Side-chain replacements in a minibinder against PqqD

A binder to this site on bacterial coenzyme PQQ synthesis protein D (PqqD) faces a mixed chemical problem: it has to cover aromatic and aliphatic side chains on the target's helices while accommodating the charged and polar groups around them.

Target sequence: MRKPKAKVVSGNYMDKIPHIAENHEWRELDDGIVEVDMPHKGFYAKIAQKFFHKPAVSHIKLDKYGSVVWKNIDGERTIYDIVGKMNETFPEEESDMLKRVITFFSTLEMNKFVVLK

Starting binder, 74 residues: DEEEEALVEEVLGGLRGDFNQRALQQISSDDPVKNLPFEELAESDDPAARRRYREEAARQERAARAAVRRLRAQ

Backbone model:
């Protein structure tokens, strides 16, 4: 009921450990770009296939930043640890990196690509 | 029509998920509005983000209603 904290940077969230969810096969393409498969099932998937030209399986190419984040998901690193890796890889972008990684994980979790434990 | 509205809400939920999947492909420092999930666009103070939200929300509403009406006409 109170104003929601849709994007809260807190110690509890950054202490979570992401795990790649089952049934999300992925591969590394040239230049280190990650492609993740997302099979679509259920009522909306049928609507999307029939009316929105959506395939039964989407192949999602992450950009260069999301690809590095994804490759650092090992079931042991916290989100905090992964932000550190991103700052090492992209030091010129450190001022915005924390917020972007948190937003990225929020979106991954909402789409069920990862589970945060 | 309660049935139509319930189906529209379900389709809208899926369209929002699809929008958020596209945001995953653009985690970029060049244009942070492109990286925002639908829910954050709705809450942003930035005029460009709010415009993007309004345009996408209108598109999704039209698409969801058209799809539900076509489905029910079968």
């Amino acid at each position: 009921m109170r104003k929601p904290k849709a994007k809260v940077v807190s110690g509890n969230y950054m202490d979570k450990i992401p795990h790649i969810a089952e049934n999300h096969e992925w591969r590394e393409l040239d230049d280190g770009i990650v492609e993740v498969d997302m099979p679509h099932k259920g009522f909306y998937a049928k609507i999307a296939q029939k009316f929105f030209h959506k395939p039964a399986v989407s192949h999602i190419k992450l950009d260069k930043y999301g690809s590095v984040v994804w490759k650092n998901i090992d079931g042991e690193r916290t989100i905090y640890d992964i932000v550190g890796k991103m700052n090492e890889t992209f030091p010129e972008e450190e001022s915005d990196m924390l917020k972007r990684v948190i937003t990225f994980f929020s979106t991954l979790e909402m789409n069920k690509f990862v589970v945060l434990k | 029509d309660e049935e139509e509205e319930a189906l529209v809400e379900e389709v809208l939920g899926g369209l929002r998920g699809d929008f958020n999947q596209r945001a995953l492909q653009q985690i970029s420092s060049d244009d942070p509005v492109k990286n925002l999930p639908f829910e954050e666009l709705a809450e942003s103070d930035d005029p460009a983000a709010r415009r993007r939200y309004r345009e996408e929300a209108a598109r999704q509403e039209r698409a969801a209603r058209a799809a539900v009406r076509r489905l029910r006409a079968q």

At the start, the binder's first and third helices enclose a hydrophobic patch formed by target Phe43, Tyr44, Ile47, Phe51 and Phe52. Binder Leu24 and Ile27 occupy a second region around target Phe104, and binder Asp18 and Gln21 make contacts along the intervening stretch of helix. All structures and outcomes here come from prediction, and no affinity has been measured. Each design is made from, and compared with, the running best, which is initially the starting binder.

(1) L7H/E10V/P37L is predicted to diminish binding. In the running best, binder Leu7 and Glu10 lie against target Phe43 from the first helix, while the loop residue Pro37 only grazes target Thr103 and Thr107. The variant cannot be placed reliably on the target, so its contacts are unknown. A polar histidine may cover the phenyl ring less well than leucine, but its effect cannot be separated from the other replacements.

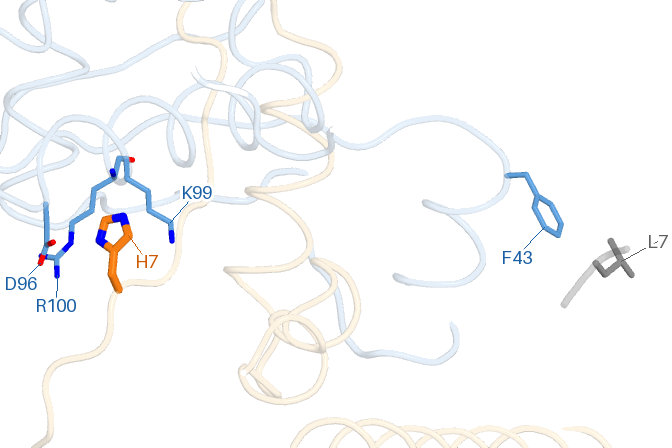
L7H is overlaid on the earlier pose near target Phe43, with the old side chain gray, the new one orange and target residues blue. Here and below, any dashes link polar atoms that lie close in one sampled model; the description keeps to bonds found in a majority of the models.

(2) E40K/Q74E leaves predicted affinity about the same. At the binder's C terminus, the hydrogen bond from Gln74 to target Lys50 becomes a salt bridge from Glu74, plausibly an even trade at a chain end. Binder position 40, in the second helix, makes only marginal contact with either charge. Neither replacement is kept.

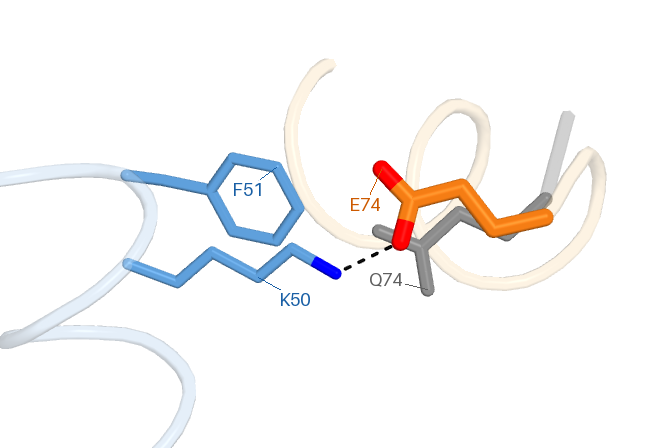
Q74E is shown with target Lys50 and Phe51.

(3) The calculation disfavors E10L/L15Y/Q21H. All three positions belong to the binder's first helix, where Glu10 meets target Phe43, Leu15 meets target Phe52, and Gln21 lies against target Met38 and Asn111. Rings at 15 and 21 might crowd this face of the helix, although no dependable model of the complex is available to show it.

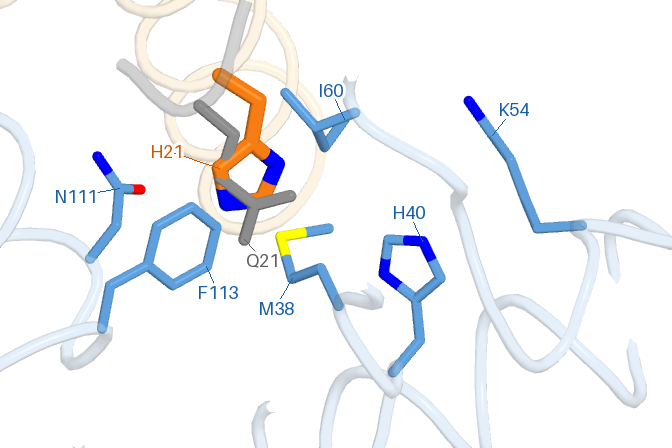
Q21H appears among target Met38, His40, Ile60 and Asn111.

(4) I27L/A67F comes out behind in the prediction. Binder Ile27, in the loop after the first helix, nestles among target Asp63, Tyr65, Arg100 and Phe104, and its backbone hydrogen-bonds to that aspartate. Binder Ala67, in the third helix, sits against target Phe51 and Phe52. Leucine moves a branch point and phenylalanine adds considerable bulk. Either could spoil the fit, but the variant's placement is too uncertain to tell.

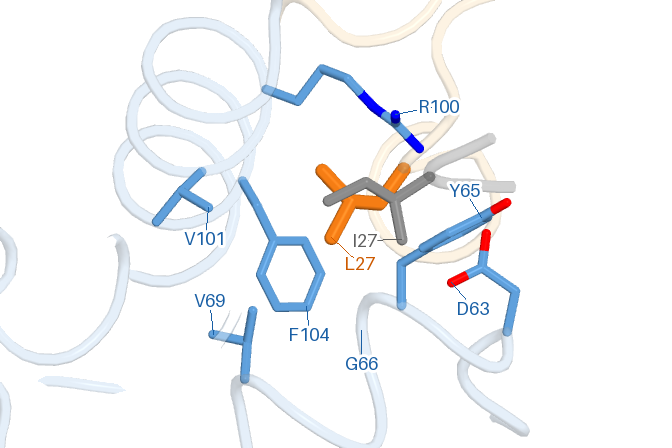
I27L is shown with target Asp63, Tyr65, Arg100 and Phe104.

(5) With L24H/S29D/P32E, predicted affinity decreases. Binder Leu24 is surrounded by target Phe104, Thr107, Leu108 and Phe113, whereas the binder's loop residues Ser29 and Pro32 have no persistent partner. No reliable complex emerges. Histidine at 24 is the likeliest cause, since burying its ring nitrogens among mostly nonpolar groups should be costly, though the added acids could also matter.

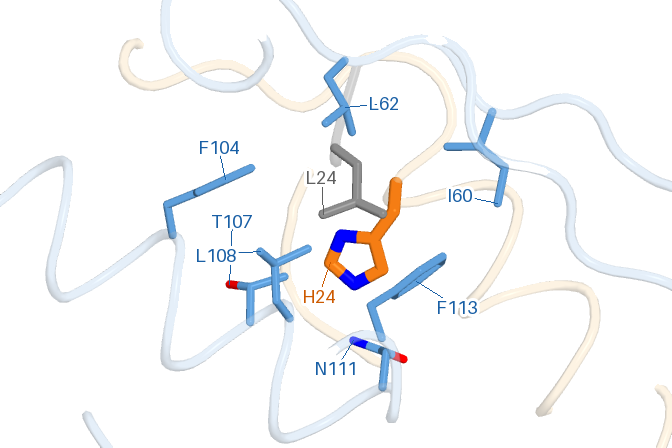
L24H is drawn with target Phe104, Thr107, Leu108 and Phe113.

(6) Q21P/I27L is disfavored by the calculation. It alters the binder residues that touch target Met38 and Asn111 and the pocket by target Tyr65, and the resulting binding mode is unresolved. Proline lacks a backbone amide hydrogen and may distort the first helix. I27L also occurs in design 4, but in neither case is it tested alone.

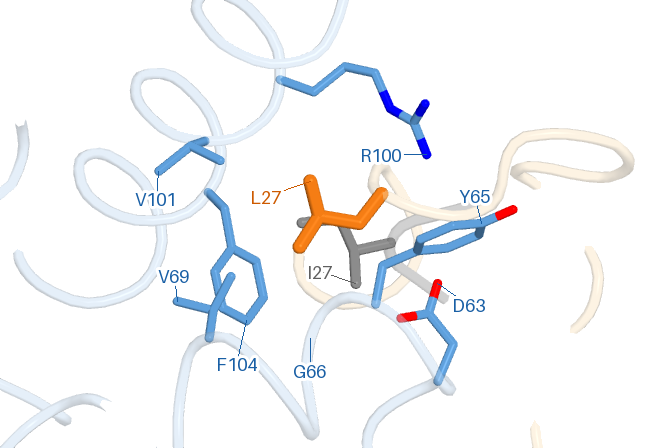
I27L appears beside target Tyr65, Gly66, Val69 and Phe104.

(7) Q60M/A67V comes out about level with the running best. Binder Val67 keeps alanine's contacts with target Phe51 and Phe52 and also reaches target Ile47. However, binder Val11 loses its hold on target Tyr44, Ile47 and Phe52, suggesting that one helix gains at the other's expense. Binder position 60 has no stable target contact before or after, and the replacements are not retained.

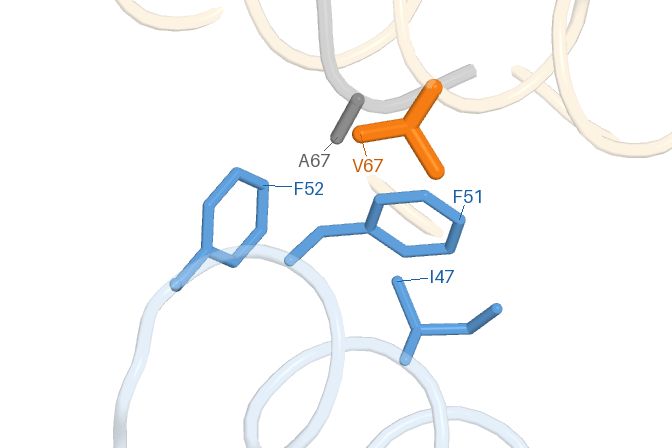
A67V is shown with target Ile47, Phe51 and Phe52.

(8) D18Y/I27P/E39F lowers predicted affinity. Binder Asp18 hydrogen-bonds to target Tyr44 and forms a salt bridge with target Lys54, while binder Glu39 merely brushes target Met110. Tyrosine removes the charge at 18, and proline at 27 constrains a backbone that bonds to target Asp63. Both are plausible liabilities, but without a trustworthy model of the variant the cause remains open.

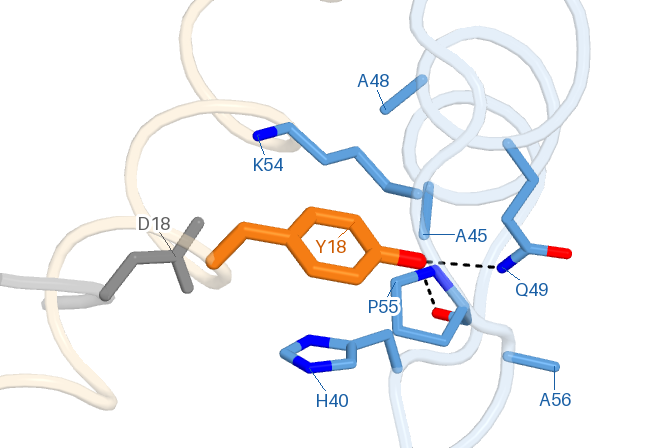
D18Y is drawn near target His40, Ala48, Lys54 and Pro55.

(9) D18Q/Q21A/Q26N is predicted to boost binding greatly. Binder Gln18 gives up the salt bridge to target Lys54, keeps the hydrogen bond to target Tyr44 and adds one to target His40. Binder Ala21 rests on target Ile60, in place of glutamine's contacts with target Met38 and Asn111, and binder position 26 remains peripheral. Elsewhere, binder Val11 gains target Phe43, and binder Gln25 lies against target Lys61 and bonds to its backbone. A longer polar side chain at 18 and a smaller residue at 21 may together let the helix settle more closely. This design becomes the running best.

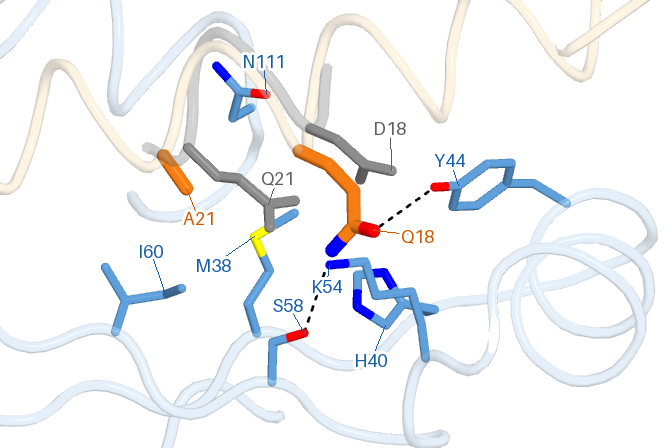
D18Q/Q21A is shown with target Met38, His40, Tyr44, Lys54 and Ile60.

(10) G17N/E40Y comes out ahead in the prediction. Both original residues scarcely reach the target. Binder Asn17 now contacts target Asn111 and makes a backbone hydrogen bond with it, while binder Tyr40 spreads over target Thr103, Ser106 and Met110 and hydrogen-bonds to the serine. Binder Asn20 also bonds to target Asn111 and binder Ala67 reaches target Ile47, although the bond from binder Gln25 to target Lys61 is lost. Broader coverage of the target probably explains the gain, and both replacements are carried forward.

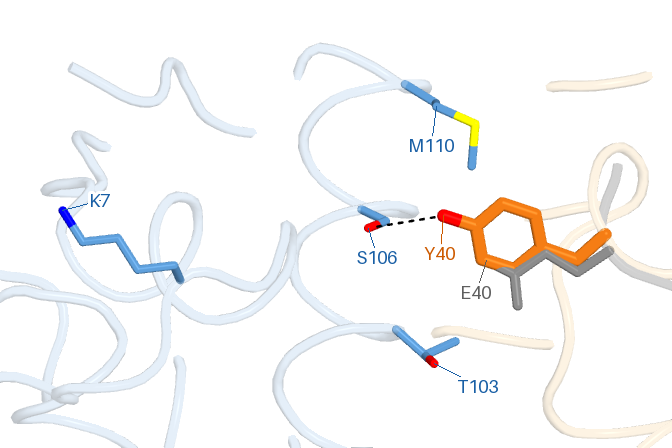
E40Y appears with target Lys7, Thr103, Ser106 and Met110.

(11) Predicted affinity decreases sharply with N17E/Q18Y. Binder position 17 leaves target Asn111 for target Met38 and His40, taking over the hydrogen bond to histidine that binder Gln18 had made. Binder Tyr18 extends to target Ala48, Lys54 and Pro55, bonding to the proline's backbone. The binder shifts, and its Val11, Leu15 and Asn20 lose their respective contacts with target Phe43, Tyr44 and Asn111. The new local interactions appear to come at the cost of the wider fit.

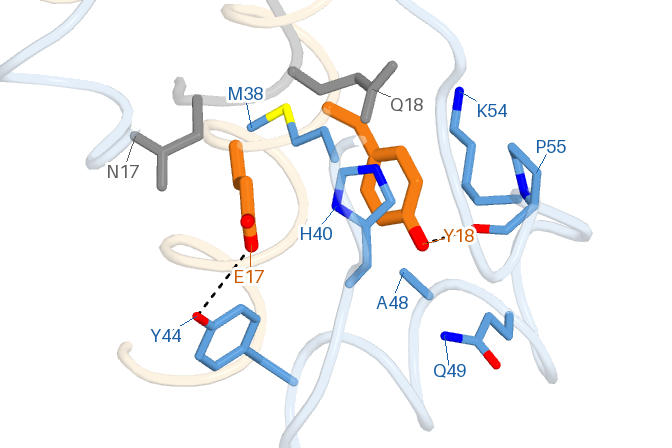
N17E/Q18Y is drawn with target Met38, His40, Lys54 and Pro55.

(12) N17G/N26K/Y40E is strongly disfavored by the calculation. Binder Gly17 and Glu40 still hydrogen-bond to target Asn111 and Ser106, respectively, but the packing supplied by asparagine and tyrosine disappears. Hydrogen bonds from binder Asn20 to target Asn111 and from the backbone at binder Ile27 to target Arg100 are also lost. Since this design undoes design 10, it supports the value of that packing, although binder Lys26 may contribute despite hardly touching target Asp63.

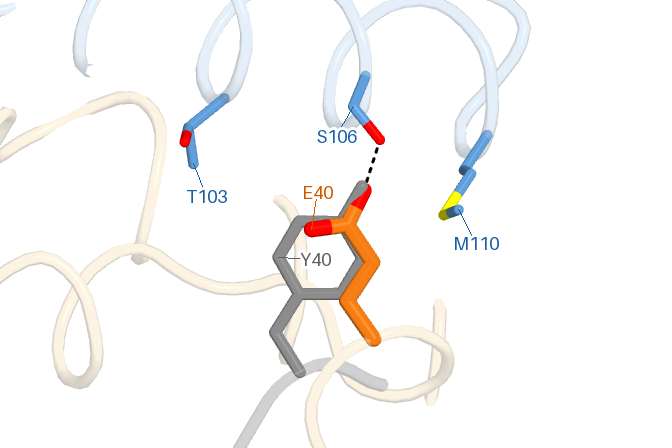
Y40E is shown beside target Thr103, Ser106 and Met110.

(13) E10V/P37K/Q74I falls far behind in the prediction. In the running best, binder Glu10 touches target Phe43 and bonds to its backbone, binder Pro37 rests on target Thr107 and Met110, and binder Gln74 bonds to target Lys50. Valine and isoleucine side chains cannot make these hydrogen bonds, and lysine may loosen a loop that proline stiffens. These remain inferences, because the variant has no well-defined placement.

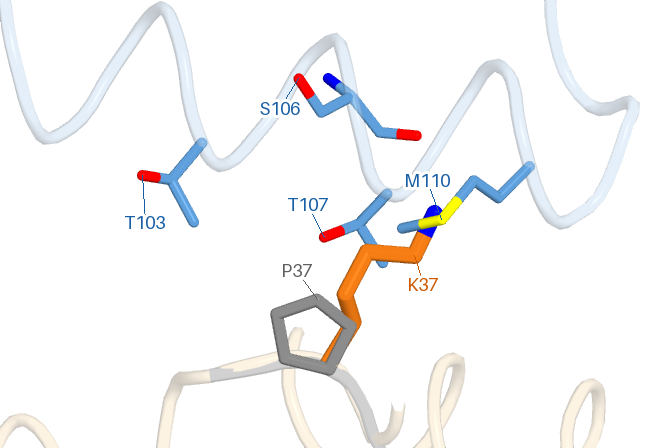
P37K is overlaid on the earlier pose near target Thr107 and Met110.

(14) The calculation favors N17M/I27M/Y40F. Binder Met27 preserves isoleucine's backbone hydrogen bonds to target Asp63 and Arg100 and its packing against target Tyr65, Gly66 and Phe104, and extends that packing to target Val69, Arg100 and Val101. A long, unbranched side chain seems to fill this pocket more fully. Binder Met17 retains the contacts with target Asn111. Binder Phe40 loses the hydrogen bond to target Ser106 but keeps the ring's packing and adds target Ala6, suggesting that the hydroxyl is dispensable. Binder Ala21 also gains target Met38, and binder Gln25 regains its bond to target Lys61. No single replacement can be credited, and all three pass into the running best.

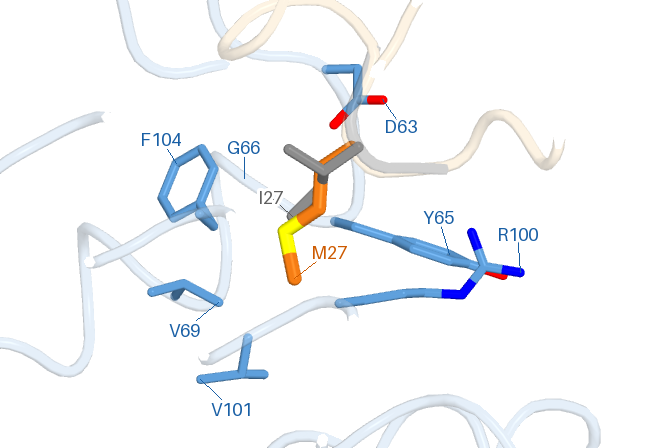
I27M appears among target Tyr65, Val69, Arg100, Val101 and Phe104.

(15) L15G/L24K is predicted to diminish binding severely. Glycine removes the side chain with which binder Leu15 covers target Tyr44 and Phe52, and it tends to destabilize helices. Lysine brings a charge to the position enclosed by target Phe104, Leu108 and Phe113. Both hydrophobic regions are probably compromised, though the calculation yields no credible complex to inspect.

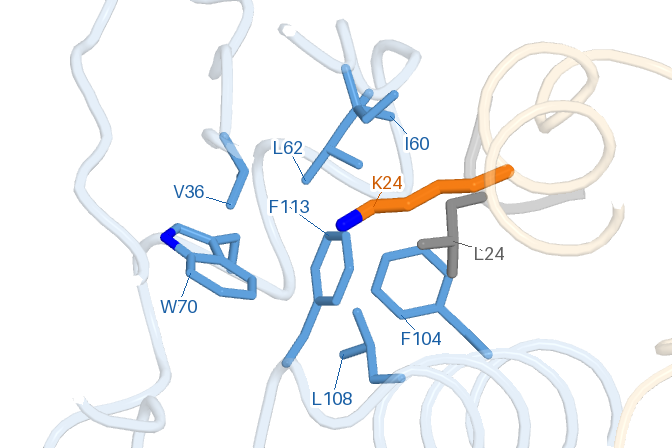
L24K is overlaid on the earlier pose with target Leu62, Phe104, Leu108 and Phe113.

(16) With L7H/L24M/L71M, predicted affinity decreases. Binder His7 still touches target Phe43. Binder Met24 gains target Leu62 but loses target Phe104, and binder Met71 adds target Lys46 to leucine's partners. Binder Gln18 gives up target Tyr44 and bonds to target Ser58, while binder Glu10 gains a bond to the backbone of target Phe43, and binder Asp30 moves away from the like-charged target Asp96. These mixed changes do not clearly explain the result, and the replacements are not kept.

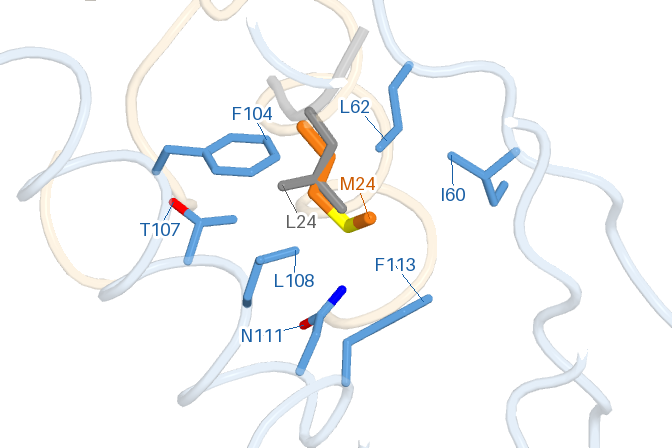
L24M is shown with target Leu62, Phe104, Leu108 and Phe113.

Design 14 is the best overall, with a confidently modelled interface and much stronger predicted binding than the starting binder. It accumulates the changes from designs 9, 10 and 14, amounting to G17M/D18Q/Q21A/Q26N/I27M/E40F.

Final sequence: DEEEEALVEEVLGGLRMQFNARALQNMSSDDPVKNLPFEFLAESDDPAARRRYREEAARQERAARAAVRRLRAQ

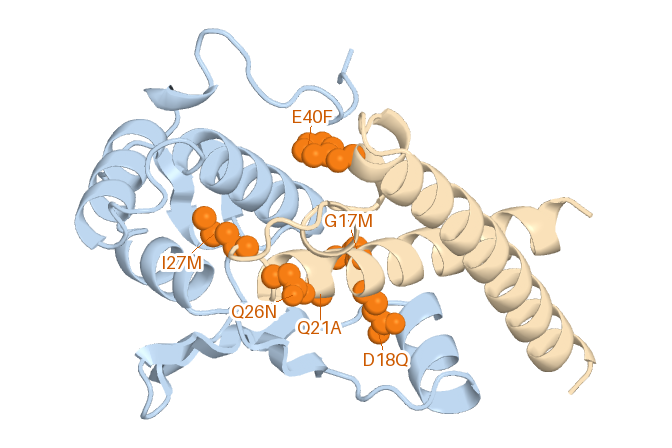
The final complex is shown with the target pale blue, the binder pale orange and side chains that differ from the start as orange spheres.

The predictions favor a binder that covers both hydrophobic regions with aliphatic side chains. Binder Leu7, Val11, Leu15, Ala63, Ala67 and Leu71 enclose the aromatic patch between target Phe43 and Phe52, while binder Leu24 and Met27 fill the region around target Phe104, with the loop backbone bonded to target Asp63 and Arg100. Between these anchors, the favored binder combination has glutamine at 18 for target His40 and Tyr44, alanine at 21, and asparagine or methionine at 17 against target Asn111. An aromatic ring at binder position 40 extends coverage over target Thr103, Ser106 and Met110.

Disfavored designs include those with histidine or lysine at binder position 24, histidine at 7, proline at 21 or 27, leucine at 27, tyrosine at 18 or phenylalanine at 67, and those that replace binder Glu10, Leu15 or Pro37. Because every design combines replacements, these predicted preferences are firmer for the combinations than for any one residue.